The target is human protein SPO16 homolog (SPO16): MAESGKEKIKWTTTIIISSSLKSYEVATALENRSHKVRYSDSVENGSIIFSLSGVAFLLMDTKECLLSTEEIFLAKIEKFINIHQNSFLVLSAALHGPEEWKLMFRIQQRFLGCNLRILPVHNTVNAINLMCTIAKTTSKPYIDSICYRMITAKAYIIEQSPVWKTLQKIKLNSDSVNPN

The starting nanobody, numbered sequentially along its chain, is: AVQLQASGGGFVQPGGSLRLSCAASGFTFSSYAMGWFRQAPGKEREFVSAISGSGGSEYYADSVKGRFTISRDNSKNTVYLQMNSLRAEDTATYYCAKDIYPYSYTFEESDYDYWGQGTQVTVSS

Predicted starting complex, target first:
């Protein structure tokens, strides 16, 4: 239901997408949502980073994980969470059955106590909607205004490593908006 | 100060080849993506190609894909555009440009903040 009419300011943001996802359905769909999309060779393969919301998503195909060496995919996840304080692992599978459930549990157990949330999804549309909802919801209400645009003026860039260097230059004093 | 010097343009027959160069100074070249844009008389400037700072990723406009190749030499602070199978429609002034942000890239003209003076490419029909 519309809140007050048909003309509401559409939420837009800056999204940094790993070059490994260029031309994939997820990247094309994010470009089509009027967000400012930039690509980077400097982020982990499979990364989608909402730098202005302080959240980062790592996309992994469960089938590929099950065919891969456990040490390799766990190391990839570990590297990702050491860079991004608010990390989400998006596990994609057409069906989340016993093997997918065991994989999810193994990852959850390995990273117990870390700031990592695991998001099982069935398709690209589900993944995009979930990521955008989380990123939008994580933004504080007072930052969804003109003040938010002023703070984010310097957030069109990504860093070499680490990505949070841009946020430090913006001098965000509120820990309630960005990760510690 | 940032300076971009494009060169290598000229007059060429259809089907021919040219190689453009853009020498850069005044910034950490390897950290920034570089792009080539072109403008024909009476037309708006359009994106041609971009290359990431590391050289690991390349973008091409559909109209030049398969015919043009972008490259860079970070030891010489130079970006190149190899143009093969040139057509009359490729006639334009070609500009090199620097991405405003490090460690990422885009094909959006509004994200390029410094521009070379351009070099003319003329392909006779």
């Amino acid at each position: 239901m519309a809140e007050s009419g048909k003309e509401k300011i559409k939420w837009t943001t800056t999204i940094i997408i790993s070059s490994s996802l260029k031309s994939y359905e997820v990247a094309t769909a994010l470009e089509n949502r009027s967000h400012k999309v930039r690509y980077s060779d400097s982020v982990e393969n499979g990364s989608i980073i909402f730098s202005l919301s302080g959240v980062a998503f790592l996309l992994m195909d469960t089938k590929e994980c099950l065919l891969s060496t456990e040490e390799i995919f766990l190391a990839k996840i570990e590297k990702f969470i050491n860079i991004h304080q608010n990390s989400f692992l998006v596990l994609s599978a057409a069906l989340h059955g016993p093997e997918e459930w065991k994989l999810m549990f193994r990852i959850q157990q390995r990273f117990l106590g870390c700031n990592l949330r695991i998001l099982p999804v069935h398709n690209t549309v589900n993944a995009i909607n979930l990521m955008c909802t989380i990123a939008k919801t994580t933004s504080k209400p007072y930052i969804d205004s003109i003040c938010y645009r002023m703070i984010t003026a310097k957030a069109y860039i990504i860093e070499q490593s680490p990505v949070w260097k841009t946020l430090q230059k913006i001098k965000l004093n509120s820990d309630s908006v960005n990760p510690n | 100060a940032v300076q971009l010097q494009a060169s290598g343009g000229g007059f060429v027959q259809p089907g021919g080849s040219l190689r453009l160069s853009c020498a850069a100074s005044g910034f950490t070249f390897s950290s920034y993506a570089m792009g080539w844009f072109r403008q024909a008389p009476g037309k708006e400037r359009e994106f041609v190609s971009a290359i990431s700072g590391s050289g690991g990723s390349e973008y091409y406009a559909d109209s030049v894909k398969g015919r043009f190749t972008i490259s860079r030499d970070n030891s010489k602070n130079t970006v190149y555009l190899q143009m093969n199978s040139l057509r009359a429609e490729d006639t334009a002034t070609y500009y090199c440009a620097k991405d405003i942000y490090p460690y990422s890239y885009t094909f959006e003209e509004s994200d390029y903040d410094y521009w070379g003076q351009g070099t003319q490419v003329t392909v006779s029909s």

Nothing here is measured in a lab; all structures and binding effects are computed predictions.

## Mutant 1: Glu58 and Glu109

The nanobody changes are Glu58 to Thr in CDR2 and Glu109 to Pro in CDR3. Neither glutamate has a lasting contact with SPO16. Predicted binding is slightly weaker, so the starting design remains the current lead. The nanobody shifts and Thr58 grazes target Lys22, but the contacts don't explain the loss.

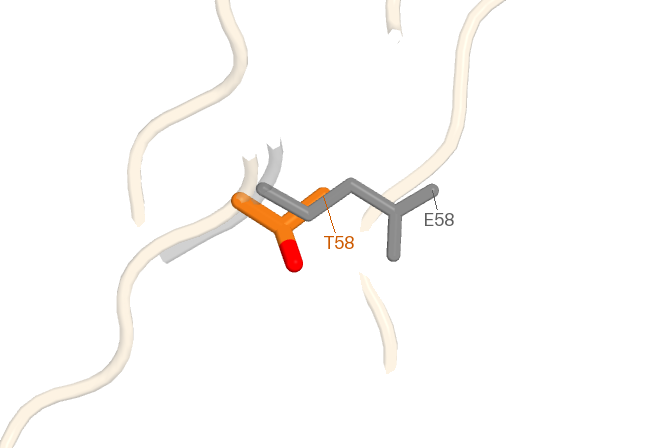
Glu58 to Thr, with the old side chain gray and the new one orange; target residues, blue in close-ups, are too distant to appear here. Throughout, dashed lines are the polar contacts of just the one model drawn; the text counts only contacts that most of the models share.

## Mutant 2: Gly56

Gly56 to Arg replaces a CDR2 residue that only brushes target Asp41. The change is predicted to stabilize the complex, and this mutant becomes the current lead. In a shifted pose, Arg56 rests against Asp41 and hydrogen-bonds to its backbone. The long, positive side chain probably suits an acidic spot that glycine can hardly reach.

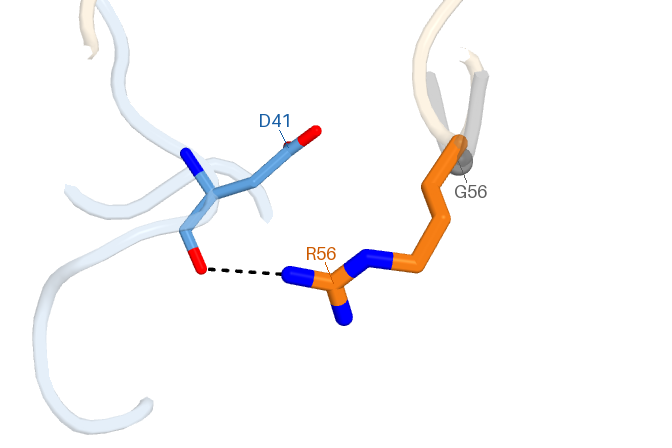
Gly56 to Arg beside target Asp41.

## Mutant 3: Two serines and Tyr105

This mutant combines Ser54 to Tyr, Ser57 to Arg and Tyr105 to Val. Both serines hydrogen-bond to target Asp41. Tyr105 hydrogen-bonds to target Ser19 and lies against target Tyr39, pairing backbones with it.

Predicted binding is far weaker, and no reliable bound arrangement emerges. Bulky replacements may crowd Asp41, and valine lacks tyrosine's ring and hydroxyl, but these effects can't be separated.

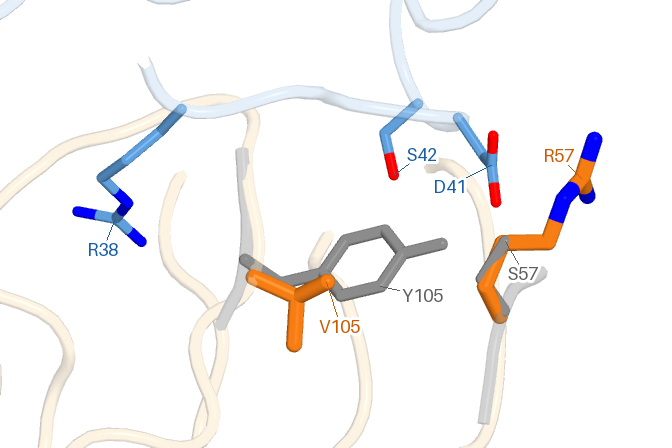
Tyr105 to Val and Ser57 to Arg near target Arg38, Asp41 and Ser42, with the old binder overlaid on the new pose.

## Mutant 4: Neighboring pairs in two loops

In CDR2, Arg56 to Lys and Ser57 to Tyr replace two partners of target Asp41. In CDR3, Tyr103 to Leu and Ser104 to Asp alter residues that hydrogen-bond to target Ser40 and Arg38, respectively.

The set is predicted to destabilize the complex severely. The nanobody's placement becomes uncertain, perhaps because both loops have their hydrogen bonds disturbed at once.

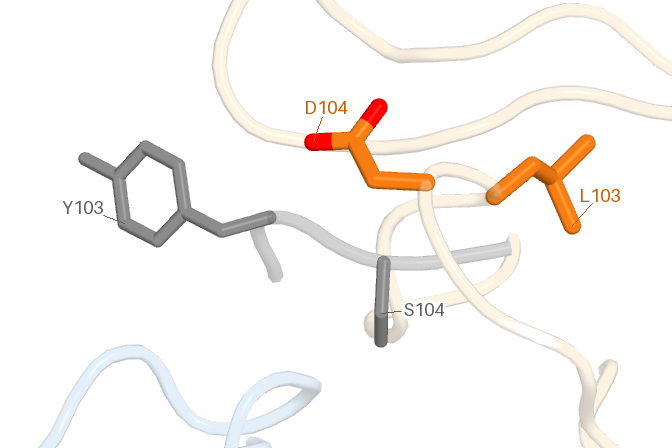
Ser104 to Asp and Tyr103 to Leu, with the old binder overlaid on the new pose and no target residue in range.

## Mutant 5: Arg56, Glu58 and Ser104

Arg56 to Gly removes a side chain touching target Asp41, while Glu58 to Thr alters a residue with no regular partner. Ser104 to Val replaces a serine that bonds to target Arg38 through both backbone and hydroxyl.

Predicted binding is much weaker, with no dependable pose. Undoing the earlier gain at position 56 probably contributes, and branched valine cannot supply serine's hydroxyl.

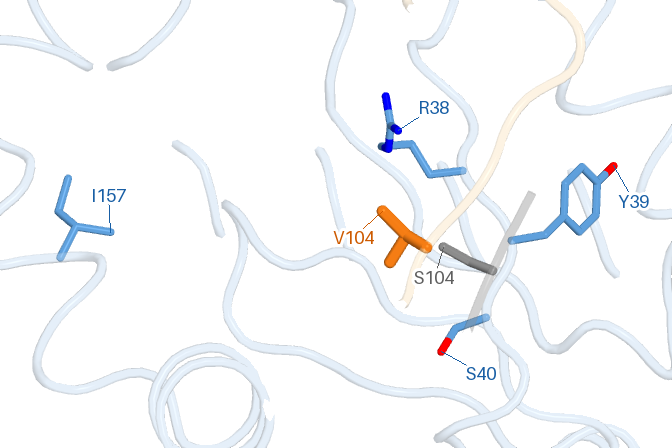
Ser104 to Val with target Arg38, Tyr39, Ser40 and Ile157.

## Mutant 6: Glu58 and a stretch of CDR3

Five changes arrive together: Glu58 to Asp, Ile100 to Thr, Tyr103 to Gln, Phe107 to Arg and Glu108 to Tyr. Of the old residues, only Tyr103 consistently engages SPO16, through a backbone hydrogen bond to its Ser40. Predicted binding is far stronger, and all five pass into the current lead.

The pose adjusts. Arg107 forms a salt bridge with target Glu31, while Tyr108 hydrogen-bonds to that glutamate and lies against target Lys36 and Val37. Gln103 keeps the Ser40 bond and adds one to target Ser42, Asp58 makes a backbone bond to target Lys22, and Thr100 has no partner. The gain likely reflects this wider footprint, though no single change can claim it.

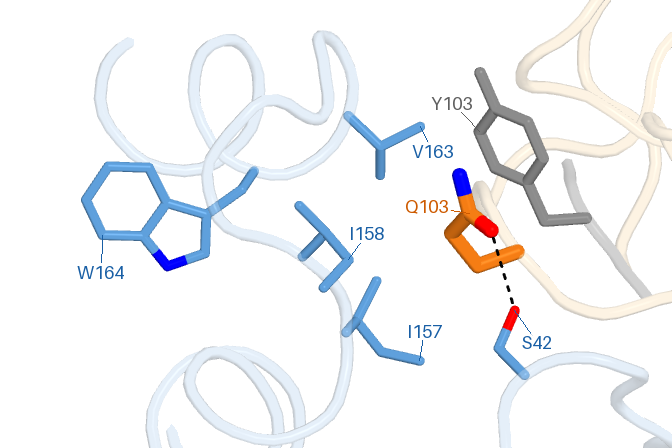
Tyr103 to Gln with target Ser42, Ile157, Ile158, Val163 and Trp164.

## Mutant 7: Ser52, Asp58 and Gln103

Ser52 to Thr, Asp58 to Thr and Gln103 to Arg all alter hydrogen-bonding residues. On the target, Ser52 holds Asp41, Asp58 holds Lys22, and Gln103 holds Ser40 and Ser42. Together, the changes are predicted to destabilize the complex greatly.

Most of those bonds survive, but Arg103 loses the one to Ser42 and touches target Leu167. Nanobody Thr100 and Pro102 also meet that region, while Ser54 loses its bond to Asp41 and Tyr105 comes away from Ser40. One possibility is that the extra methyl of Thr52 unsettles the serines around Asp41.

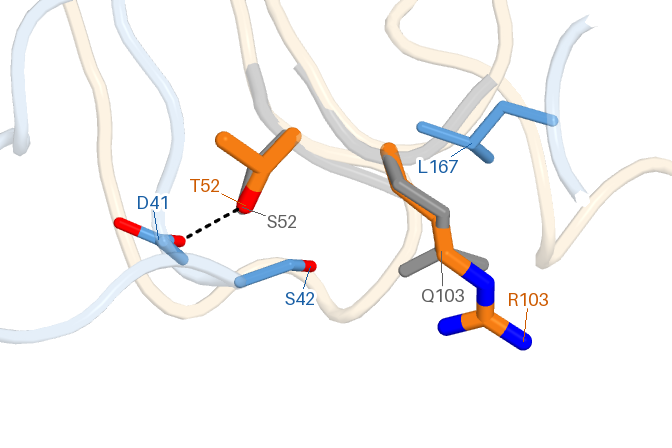
Gln103 to Arg and Ser52 to Thr near target Asp41, Ser42 and Leu167, with the old binder overlaid on the new pose.

## Mutant 8: Tyr32 and two arginines

Tyr32 to Met alters a CDR1 residue with no stable contact. Arg56 to Tyr replaces a side chain resting on target Asp41, and Arg107 to Tyr replaces the salt-bridge partner of target Glu31. Predicted binding is about the same, so the current lead stays.

Tyr56 only skims Asp41, but Tyr107 lies against Glu31 and hydrogen-bonds to it. Nanobody Tyr108 trades its Glu31 bond for one to the backbone of target His35, and Thr106 bonds to the backbone of target Val37. Gains and losses plausibly cancel.

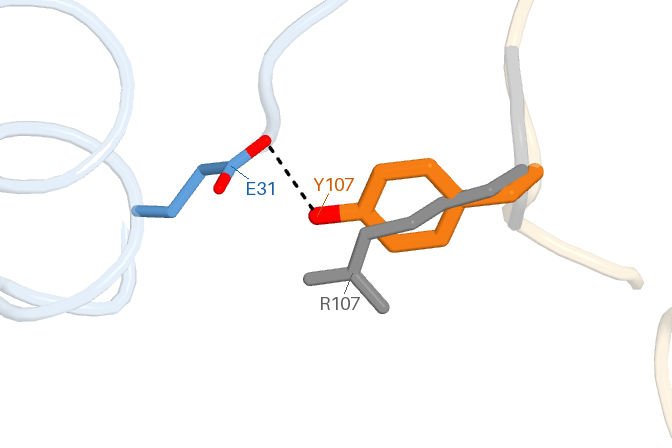
Arg107 to Tyr beside target Glu31.

## Mutant 9: Asp58, Pro102 and Tyr108

Here the changes are Asp58 to Tyr, Pro102 to Leu and Tyr108 to Met. Asp58 has its backbone bond to target Lys22, Pro102 has no steady partner, and Tyr108 contacts target Glu31, Lys36 and Val37. The result is far weaker predicted binding.

Tyr58 preserves the backbone bond, but Met108 keeps only Lys36. The pose shifts, and despite some new contacts, nanobody Ser54 and Gln103 lose their hydrogen bonds. Losing either tyrosine's broad ring or proline's rigidity could change how CDR3 sits.

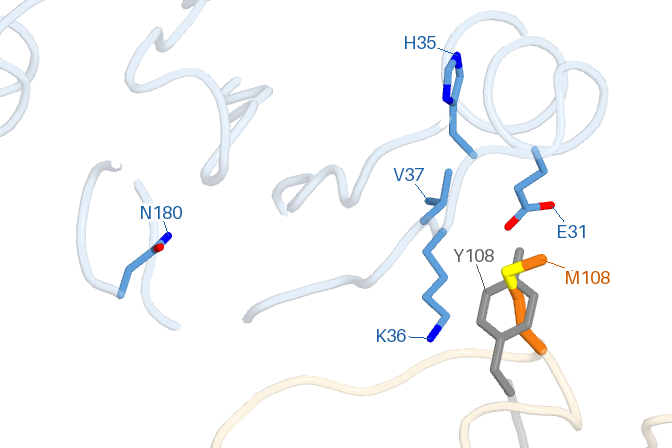
Tyr108 to Met with target Glu31, His35, Lys36, Val37 and Asn180.

## Mutant 10: Changes in all three loops

Asp58 to Thr and Gln103 to Arg return, now with Tyr32 to His and Glu109 to His. Asp58 bonds to target Lys22 and Gln103 to target Ser40 and Ser42; the other two lack lasting contacts. This combination is predicted to stabilize the complex slightly and becomes the current lead.

Both backbone bonds persist in a shifted pose. Arg103 leans on Ser42, and nanobody Tyr105 gains contact with Lys22, which may explain the small benefit. The two shared changes are evidently tolerable here, casting suspicion on Thr52 in mutant 7 without isolating it.

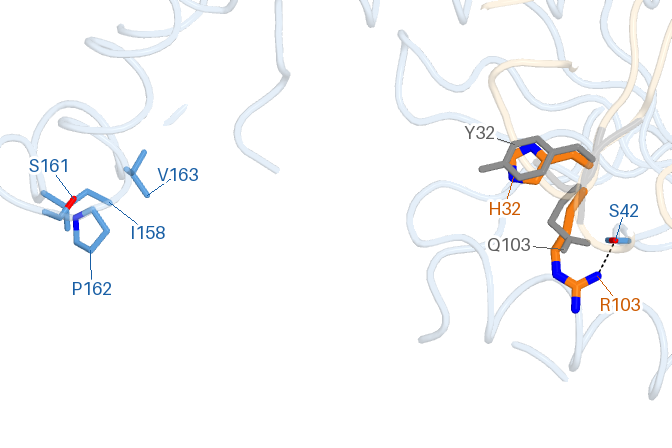
Gln103 to Arg and Tyr32 to His, with target Ser42, Ile158, Ser161, Pro162 and Val163.

## Mutant 11: Ser104, His109 and Tyr112

Ser104 to Gln replaces the serine that bonds to target Arg38 and nestles against target Ser40. His109 to Glu and Tyr112 to Phe involve residues without steady contacts. Predicted binding is weaker.

Gln104 reaches target Ile16 and still hydrogen-bonds to Arg38, but the backbone bond is gone. Nanobody Arg107 and Tyr108 lose their bonds to target Glu31, although Tyr108 gains one to the backbone of target Val37. A longer side chain may nudge the loop out of position.

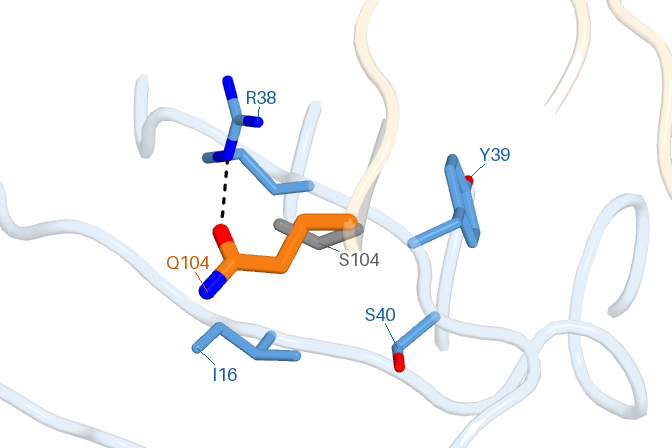
Ser104 to Gln with target Ile16, Arg38, Tyr39 and Ser40.

## Mutant 12: Thr106

The only change is Thr106 to Met, at a CDR3 residue that sits against target Arg38. On its own, it is predicted to destabilize the complex sharply. No trustworthy pose remains to show why, but compact, branched threonine may fit a space that cannot take methionine's length.

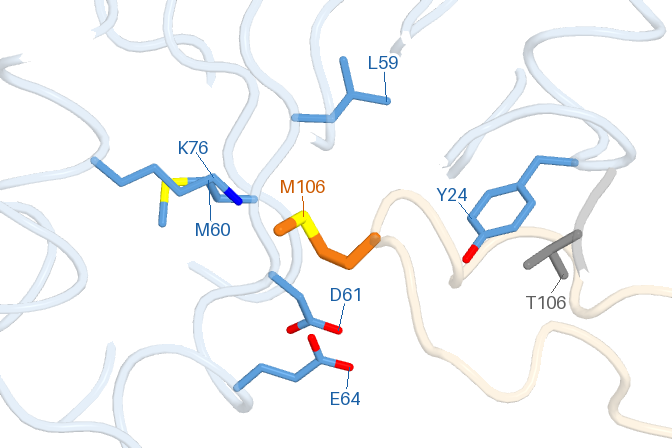
Thr106 to Met near target Tyr24, Leu59, Met60, Asp61, Glu64 and Lys76, with the old binder overlaid on the new pose.

## Mutant 13: Ser104 and His109

Ser104 to Met again alters the partner of target Arg38 and Ser40, alongside His109 to Glu at a noncontacting position. Predicted binding comes out weaker.

Met104 presses against target Ile16 and Arg38 but makes neither of serine's hydrogen bonds. As with glutamine, reaching Ile16 seems a poor trade for serine's close fit.

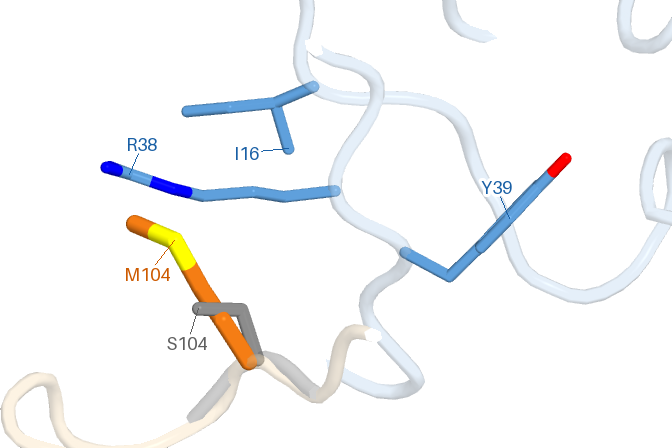
Ser104 to Met near target Ile16, Arg38 and Tyr39, with the old binder overlaid on the new pose.

## Mutant 14: Thr100 and His109

Thr100 to Lys and His109 to Glu swap two CDR3 residues with no persistent hold on SPO16. Predicted binding is essentially unchanged, and neither is kept. The new residues find no partners either. This suggests that position 104, more than Glu109, lies behind the losses in mutants 11 and 13.

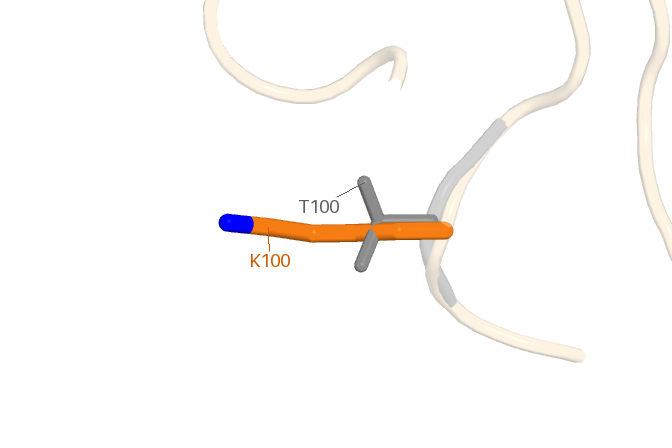
Thr100 to Lys, with the old binder overlaid on the new pose and no target residue close enough to draw.

## Mutant 15: His32, Gly53 and His109

His32 to Tyr, Gly53 to Asn and His109 to Glu all replace residues without regular target contacts. Predicted binding holds roughly level, and the current lead stands. None of the replacements engages SPO16. The pose moves and nanobody Tyr108 loses its hydrogen bond to target Glu31, so that bond appears dispensable.

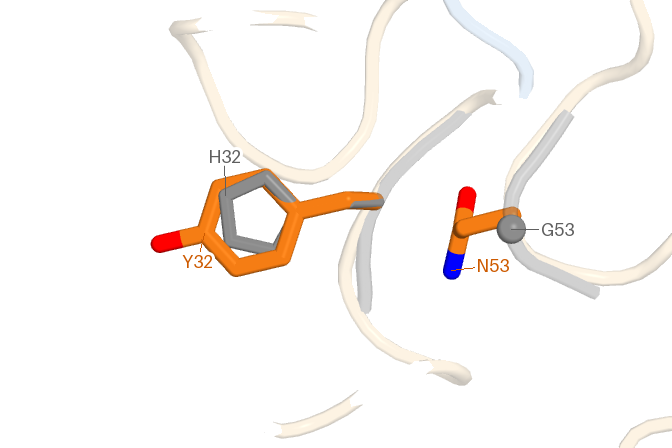
His32 to Tyr and Gly53 to Asn, with no target residue near enough to show.

## What SPO16 wants from a binder

The best design is mutant 10, which builds on mutants 2 and 6 and has far stronger predicted binding than the start. Its sequence is: AVQLQASGGGFVQPGGSLRLSCAASGFTFSSHAMGWFRQAPGKEREFVSAISGSGRSTYYADSVKGRFTISRDNSKNTVYLQMNSLRAEDTATYYCAKDTYPRSYTRYHSDYDYWGQGTQVTVSS

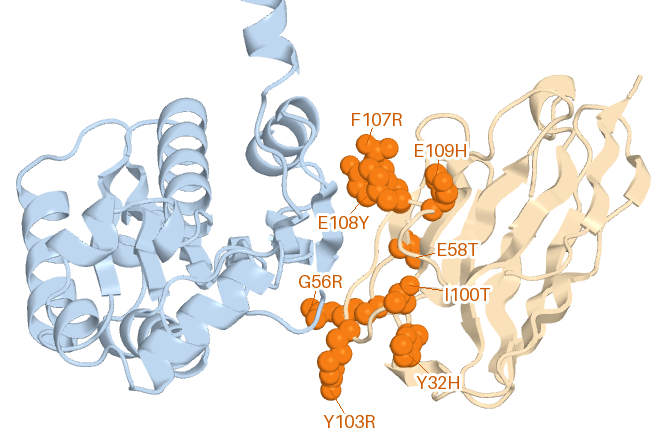
The final complex, with SPO16 pale blue, the nanobody pale orange and side chains that differ from the start as orange spheres.

The predictions favor a CDR3 fitted closely along the target strand from Lys36 to Ser40. Acidic nanobody residues meet its positive charges: Asp99 pairs with Arg38, and Asp111 with both Lys36 and Arg38. Aromatic Tyr101, Tyr105 and Tyr108 cover the strand, while small, polar Ser104 and Thr106 sit against Arg38. The aspartates and Tyr101 are never varied, so their case rests on modelled contacts alone.

Around this core, the predictions favor serines at nanobody positions 52, 54 and 57 near target Asp41, and arginine over glycine at 56. Position 107 suits a side chain that can bond to target Glu31, such as arginine or tyrosine, and 103 accepts glutamine or arginine beside target Ser42. Positions 32, 100 and 109 look permissive.

The clearest things to avoid are methionine at 106 and larger replacements for Ser104. Enlarging the CDR2 serines or removing the rings at 105 and 108 also looks risky, though that evidence comes only from combined changes.